Student: The target is UPF0111 protein HI_1603 from Haemophilus influenzae.

Target sequence: MAMNNILGLFAHSPLKPLQKHSEKVTECSDLLIPFFQTTFSKNWEQAEEKRLEISQCEREADSLKREIRLKLPRGLFLPIDRTDLLELVTQQDKLANYAKDIAGRMIGRQFGIPEEMQEEFLHYVKRSLDAIHQAHRVIEEMDKLLETGFKGRELKLVNDMIQELDSIEDDTDQMQIKLRKMLYTIESRYNPIDVMFLYKIIEWVGVLADQAQRVGSRIELMLARS

Starting minibinder: HESEELDRLLDRDFRELYRSYREQFDAIKGSSPEAVARLLESILQFLDDDWENSQRRREERDERRERRDRQ

Co-folded model of the target and the binder:
Amino acid sequence: MAMNNILGLFAHSPLKPLQKHSEKVTECSDLLIPFFQTTFSKNWEQAEEKRLEISQCEREADSLKREIRLKLPRGLFLPIDRTDLLELVTQQDKLANYAKDIAGRMIGRQFGIPEEMQEEFLHYVKRSLDAIHQAHRVIEEMDKLLETGFKGRELKLVNDMIQELDSIEDDTDQMQIKLRKMLYTIESRYNPIDVMFLYKIIEWVGVLADQAQRVGSRIELMLARS
Amino acid sequence: HESEELDRLLDRDFRELYRSYREQFDAIKGSSPEAVARLLESILQFLDDDWENSQRRREERDERRERRDRQ
């Protein structure tokens, strides 16, 4: 199948390749839900299959990032600084990197989330992914900002969407605290080495929401310069 | 391809090192609380280092690719 030439995507909209990259990044991170669910059921063969799917999505996002960084036309269509777009792609790509890294370490250890924590942990993962989805929606709305010249209702809408990232990240911080408290109450029943790993997994999932918020902050800065 | 093979090798190395920490704990769990605390501090440092090293490797790979692609 002939894929759209990335240069052709730039001609349609200077933001289209970045939106395609964000879509792939979102797809990659969303696979963490079925991945963790297979770990809850201790189906490590299926968990490895999901981990490989995450790795493939991450490689595809990496390929898109590389093409964007190599082929972004200098001065083409832009009131937006070329350097700002390149940095945004770099920050977006970290989300896929982190999703792969989380899954890889879970597979490397093969110690599941304690049953007592699984429901709250899954809610925490889902809320962290909500931050990624929100960052993606902001990136998708940037075409409308270009069309309207960064003014009025569309600018306010996008800024409000960016502010929502702060609220989502606050929620994930509270869920992280709750999970750490839950782990503290049950940790004596587990090997302390595994308990240390569980604290890190909780921390690493939180990095997803933190990074999504950084993507939003990068966009906010870009809009302030336009 | 090469990136996928490196990922598999790193996953294997992580698994082996983690198992080593588990074995060390089994060997000392009846000894002093201080020895256990040192081991727990060590695995936390390992986990942090392993995470940071993954990011560093990606940065180094990206720099090499950009130099090659510019030639």

All structures and outcomes here come from computation rather than measurement. How does the binder fare in the first round, with Y18F/Y21F/F25Y/W51F?

Tutor: It ranks about the same, so the starting design remains the baseline. Without its hydroxyl, binder F18 loses hydrogen bonds to target R109, I193 and D194, but still lies against R109 and F197. Binder F21 only grazes target I193, while Y25 and F51 keep their predecessors' partners. Retaining the aromatic rings may be enough here.

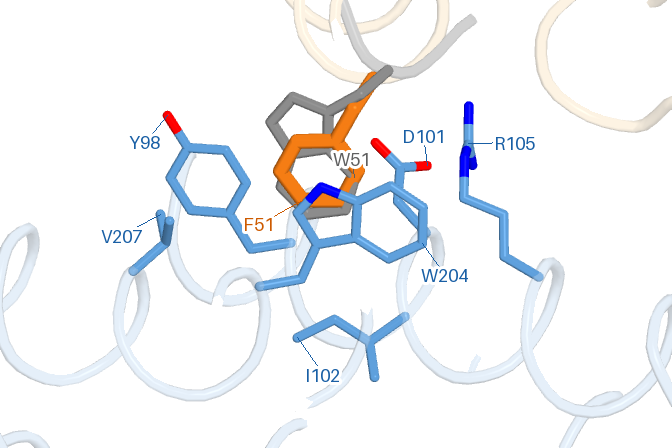
W51F beside target Y98, R105 and W204, with the old side chain gray, the new one orange and target residues blue. Only one of the repeated predictions is pictured each time, with dashes for its possible hydrogen bonds; the description keeps to bonds found in a majority of the models.

Student: What does R22S do?

Tutor: It ranks lower. R22, on the binder's first helix, forms a salt bridge with target D194 and rests against N191 and I193. Serine merely brushes I193. Those losses probably outweigh any relief from removing a positive charge near target R109.

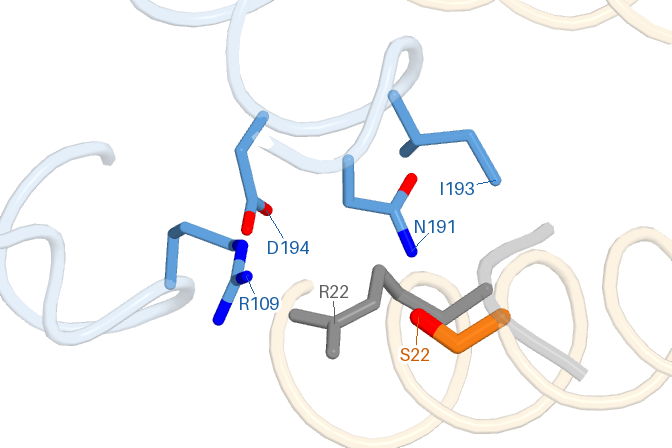
R22S with target R109, N191, I193 and D194.

Student: And F14N?

Tutor: It is predicted to be harmless, and the baseline stays. The binder's ring lies against target R105, G108 and F197, whereas asparagine touches only R109. New hydrogen bonds from binder D7 and D11 may compensate.

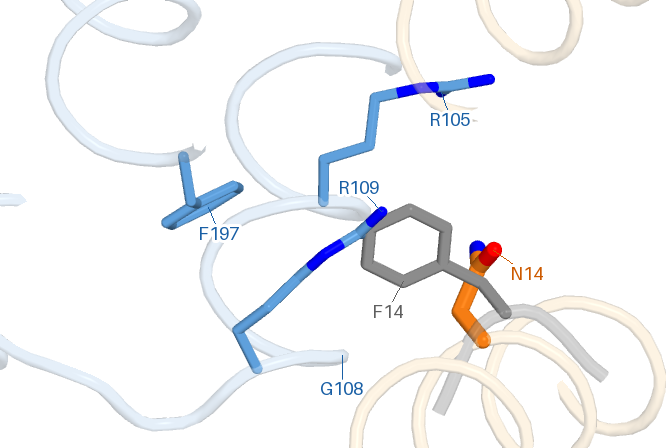
F14N with target R105, G108, R109 and F197.

Student: How about R22S/W51F/Q55P?

Tutor: That design is far less likely to bind, by the model. The salt bridge to target D194 goes, binder F51 loses target D101 and I102, and position 55 gives up its hydrogen bond to D101. Proline also lacks a backbone NH and may disturb the binder's second helix, though its share isn't isolated.

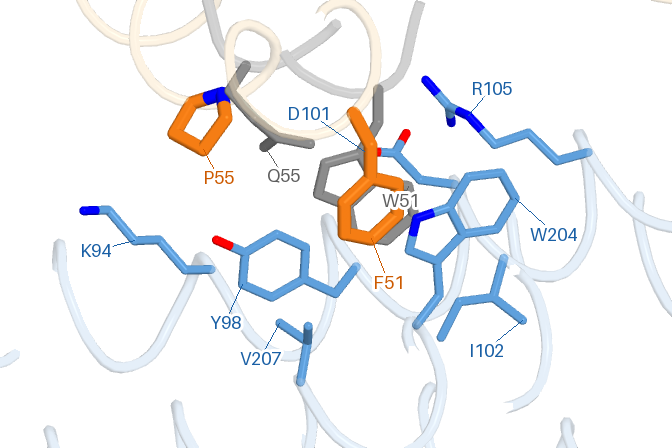
W51F/Q55P with target Y98, D101 and W204.

Student: What comes of F14Y/L40D/S54H?

Tutor: It ranks far lower. The model cannot place this binder reliably, so the new contacts are unknown. In the baseline, binder F14 and S54 both touch target R105, and L40 sits against target P192 and M196. A charge facing that nonpolar pair is one plausible cause.

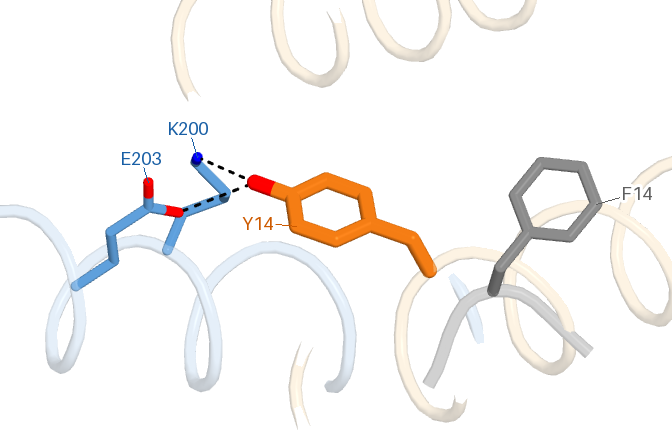
F14Y with target K200 and E203, the old binder laid onto the new pose.

Student: And E4D/F14K/R22K/L44F?

Tutor: The set is predicted to be harmful. Binder D4 and K22 preserve salt bridges to target R59 and D194, and F44 keeps leucine's partners. However, D4 sits near target E58, and K14 trades aromatic packing for a place beside target R105. Repulsion between these like charges may contribute.

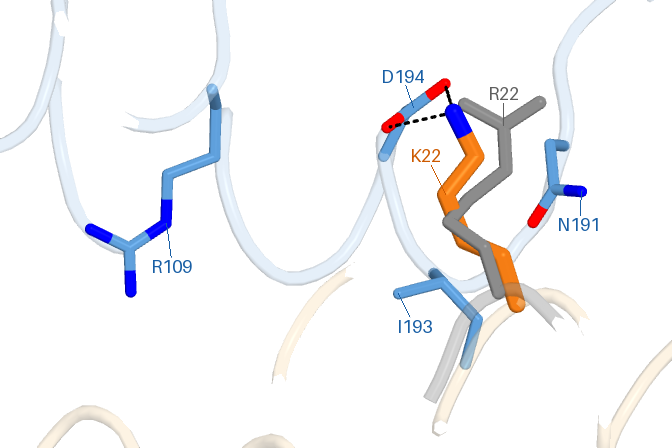
R22K with target R109, I193 and D194.

Student: Where does Y18M/R22S/F25Y land?

Tutor: It ranks slightly higher and becomes the baseline. Binder M18 loses tyrosine's side-chain hydrogen bonds but stays against target R109 and F197. Its backbone and binder S22 both hydrogen-bond to R109, while Y25 keeps the old ring's contacts. Since R22S alone ranks lower, serine's effect seems to depend on its neighbours.

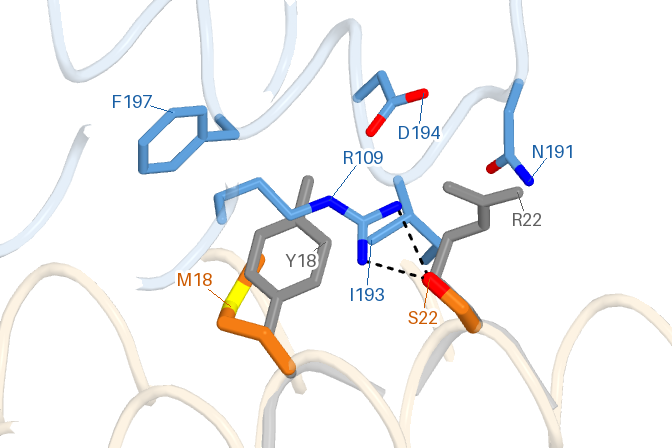
Y18M/R22S with target R109, D194 and F197.

Student: What does I43V do on that baseline?

Tutor: The ranking hardly moves, so isoleucine stays. The shorter valine keeps target I193 but loses M196. Binder L40 picks up M196, perhaps covering the gap.

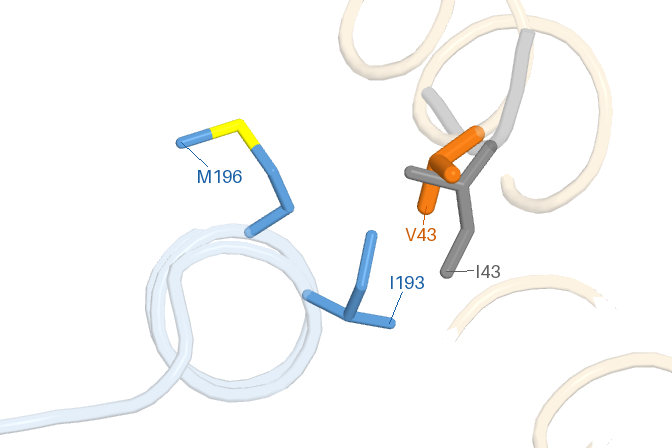
I43V with target I193 and M196.

Student: And L47N?

Tutor: This mutation is predicted to be very harmful. Leucine, on the binder's second helix, nestles against target F197, K200 and W204, and asparagine keeps only W204. Binder M18 loses F197 too. A polar amide probably suits this largely nonpolar patch poorly, shedding water without gaining good hydrogen bonds.

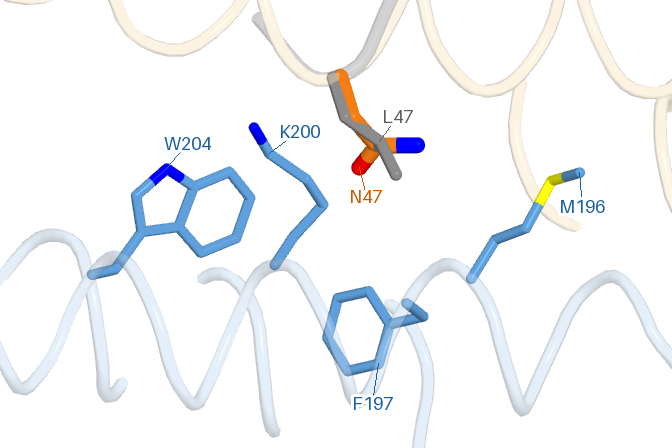
L47N with target F197, K200 and W204.

Student: How does E4D/I43Y/W51Y/R58F do?

Tutor: It ranks far lower. Binder Y51 retains only target W204, losing Y98, D101, I102 and R105, and F58 cannot form arginine's salt bridge to target D101. These losses appear to outweigh D4's salt bridge to target R59 and Y43's hydrogen bond to the backbone of target I193.

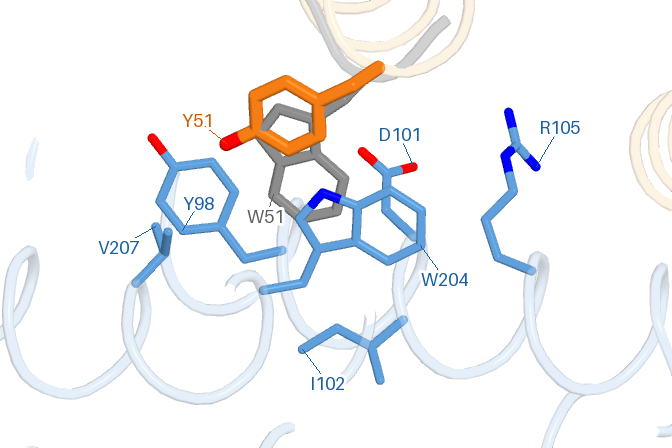
W51Y with target Y98, D101, I102, R105 and W204.

Student: What about D7Q/L47W/Q55M?

Tutor: By the model, it is less likely to bind. Binder W47 and M55 touch more target residues, but Q7 loses the salt bridge to target K100, and M55 the hydrogen bond to target D101. Binder F14 also leaves target R105 and F197, possibly crowded by the tryptophan.

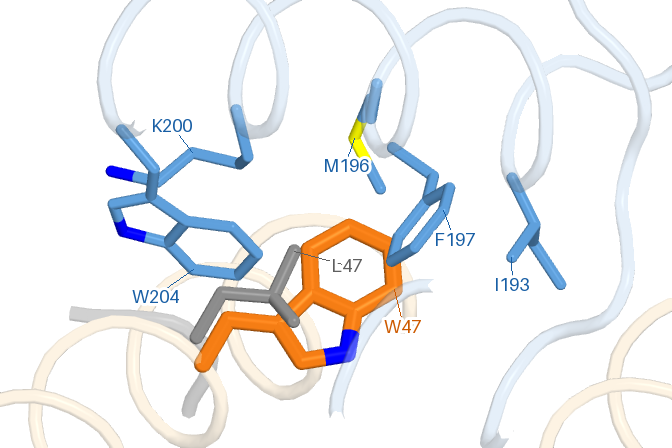
L47W with target I193, M196, F197, K200 and W204.

Student: And S3W/R15W/R61K?

Tutor: That round ranks lower. Binder W3 finds no lasting partner, K61 keeps the salt bridge to target D62, and W15 hydrogen-bonds to the target backbone at I107 and G108. The cost may lie next door, where binder F14 loses target G108 and F197, although F14N shows that such a loss can be tolerated.

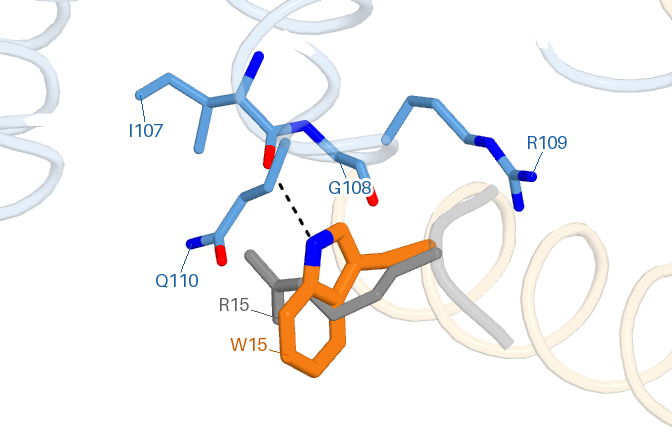
R15W with target I107, G108 and R109.

Student: What happens with R15H/S22E/L40D?

Tutor: It ranks far lower, and the binder sits differently. Binder E22 forms a salt bridge with target R109, but H15 loses target G108 and D40 scarcely reaches target P192. Both rounds containing L40D fall sharply, which casts suspicion on aspartate there without isolating it.

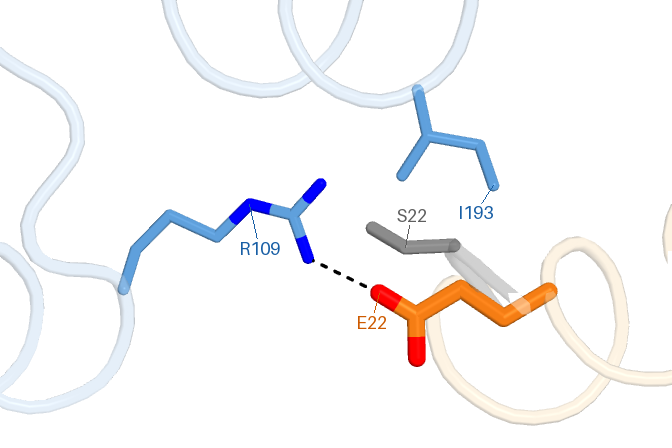
S22E with target R109 and I193.

Student: And F46Q?

Tutor: It is predicted to be helpful and joins the baseline. Neither side chain holds a contact with the target. Elsewhere, binder E59 gains a salt bridge to target K94 and L40 reaches target M196, while binder I43 loses its contacts. Glutamine may suit an exposed position better, but the contacts give no direct explanation.

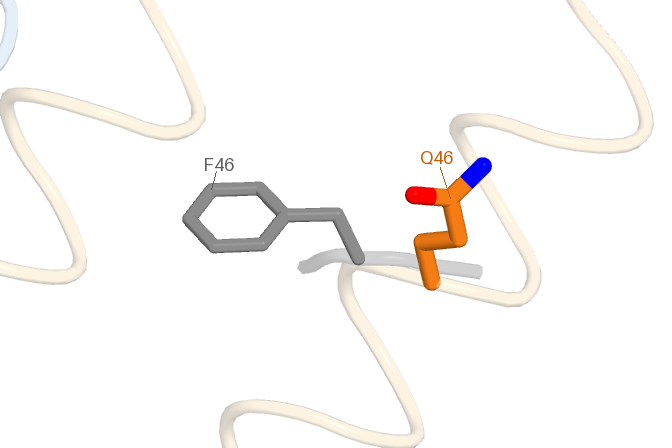
F46Q, with no target residue close enough to draw.

Student: How does L44M compare?

Tutor: It ranks about level, so leucine stays. Both side chains lie against target M196 and K200, suggesting that either nonpolar shape fits.

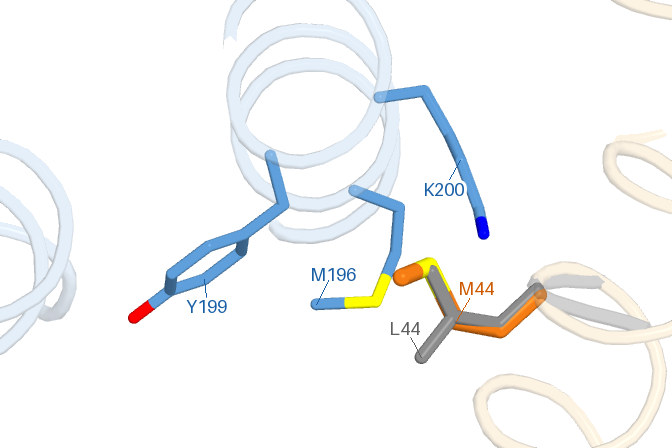
L44M with target M196, Y199 and K200.

Student: And M18F?

Tutor: It is predicted to be harmless, but isn't carried forward. The ring keeps target R109 and F197 and adds I193, while binder S22 loses its hydrogen bond to R109. The gains and losses may cancel.

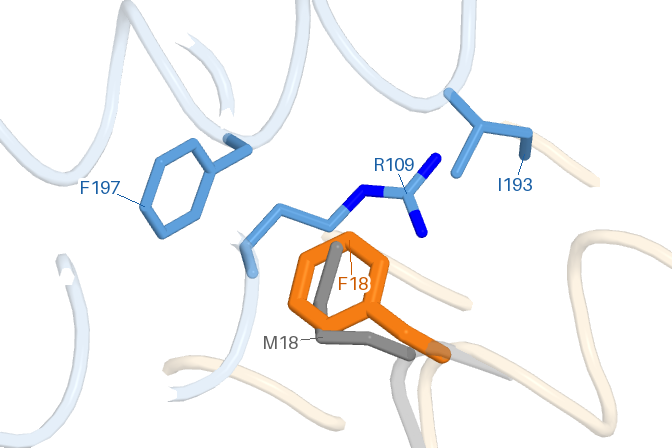
M18F with target R109, I193 and F197.

Student: What about H1S/L10I/Y21A/S54T?

Tutor: It ranks higher and becomes the baseline. Binder S1 has no stable target contact, I10 just grazes target R105, A21 still touches target I193, and T54 keeps the hydrogen bond to R105. Binder L47 gains contact with target W204. That, or alanine's liking for helices, may help, but no single mutation can take the credit.

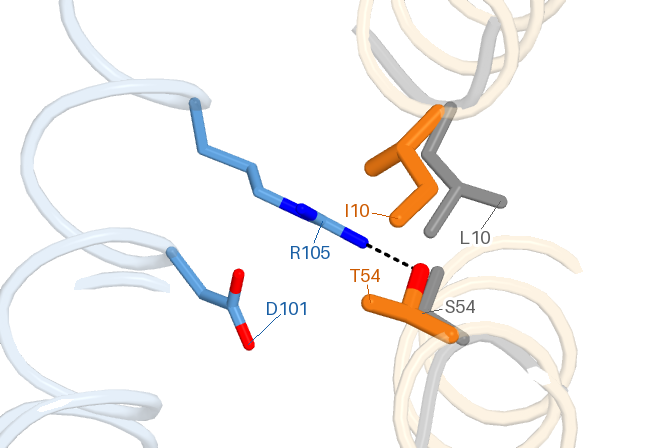
S54T/L10I with target D101 and R105.

Student: And M18F/W51F/D69L?

Tutor: That design is less likely to bind, by the model. Binder F18 again adds target I193, but F51 loses target I102 and R105, and L69 gives up the salt bridge to target R66. With M18F alone about neutral on the previous baseline, the other two mutations are likelier causes.

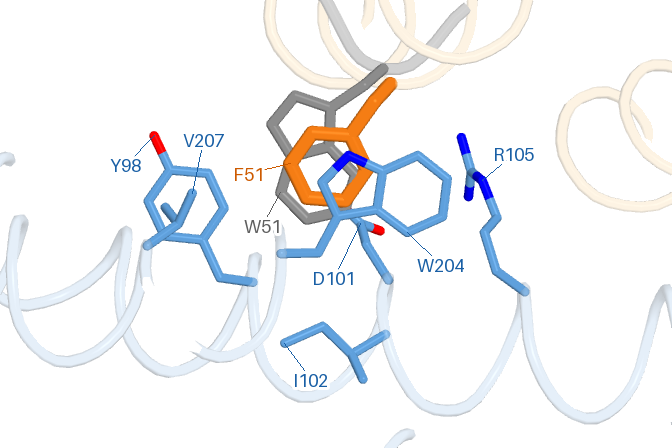
W51F with target Y98, I102, R105 and W204.

Student: Which design comes out on top overall?

Tutor: The one carrying H1S/L10I/Y18M/Y21A/R22S/F25Y/F46Q/S54T, which ranks far higher than the start and has a confidently predicted interface.

Its sequence: SESEELDRLIDRDFRELMRSASEQYDAIKGSSPEAVARLLESILQQLDDDWENTQRRREERDERRERRDRQ

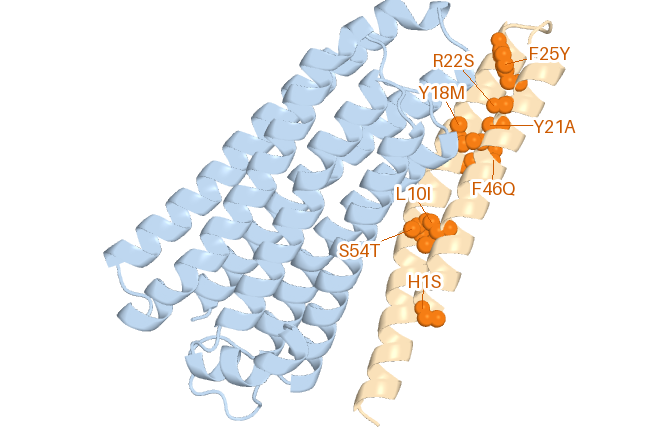
The final complex, target pale blue and binder pale orange, with side chains that differ from the start as orange spheres.

Student: So what does this target want from a binder?

Tutor: The predictions favor nonpolar side chains at binder positions 40, 44 and 47, along the target helix from P192 to W204. Leucine serves at all three, with the clearest evidence at 47. At 51 they favor tryptophan, spanning target Y98, R105 and W204, although phenylalanine passes in one combination. On the binder's first helix, methionine or an aromatic ring at 18 covers target F197, and a ring at 25 meets target P192 and I193.

Around that core, they favor polar partners for the target's charges: binder S22 for R109 when M18 and Y25 accompany it, binder D50 and T54 for R105, binder Q55 and R58 for D101, and binder D7 and D69 for K100 and R66. Away from the interface, glutamine at 46 outranks phenylalanine.

The clearest thing to avoid is asparagine at 47. Aspartate at 40, proline at 55, tyrosine at 51 and lysine at 14 also look unfavorable in the predictions, though each appears only alongside other mutations.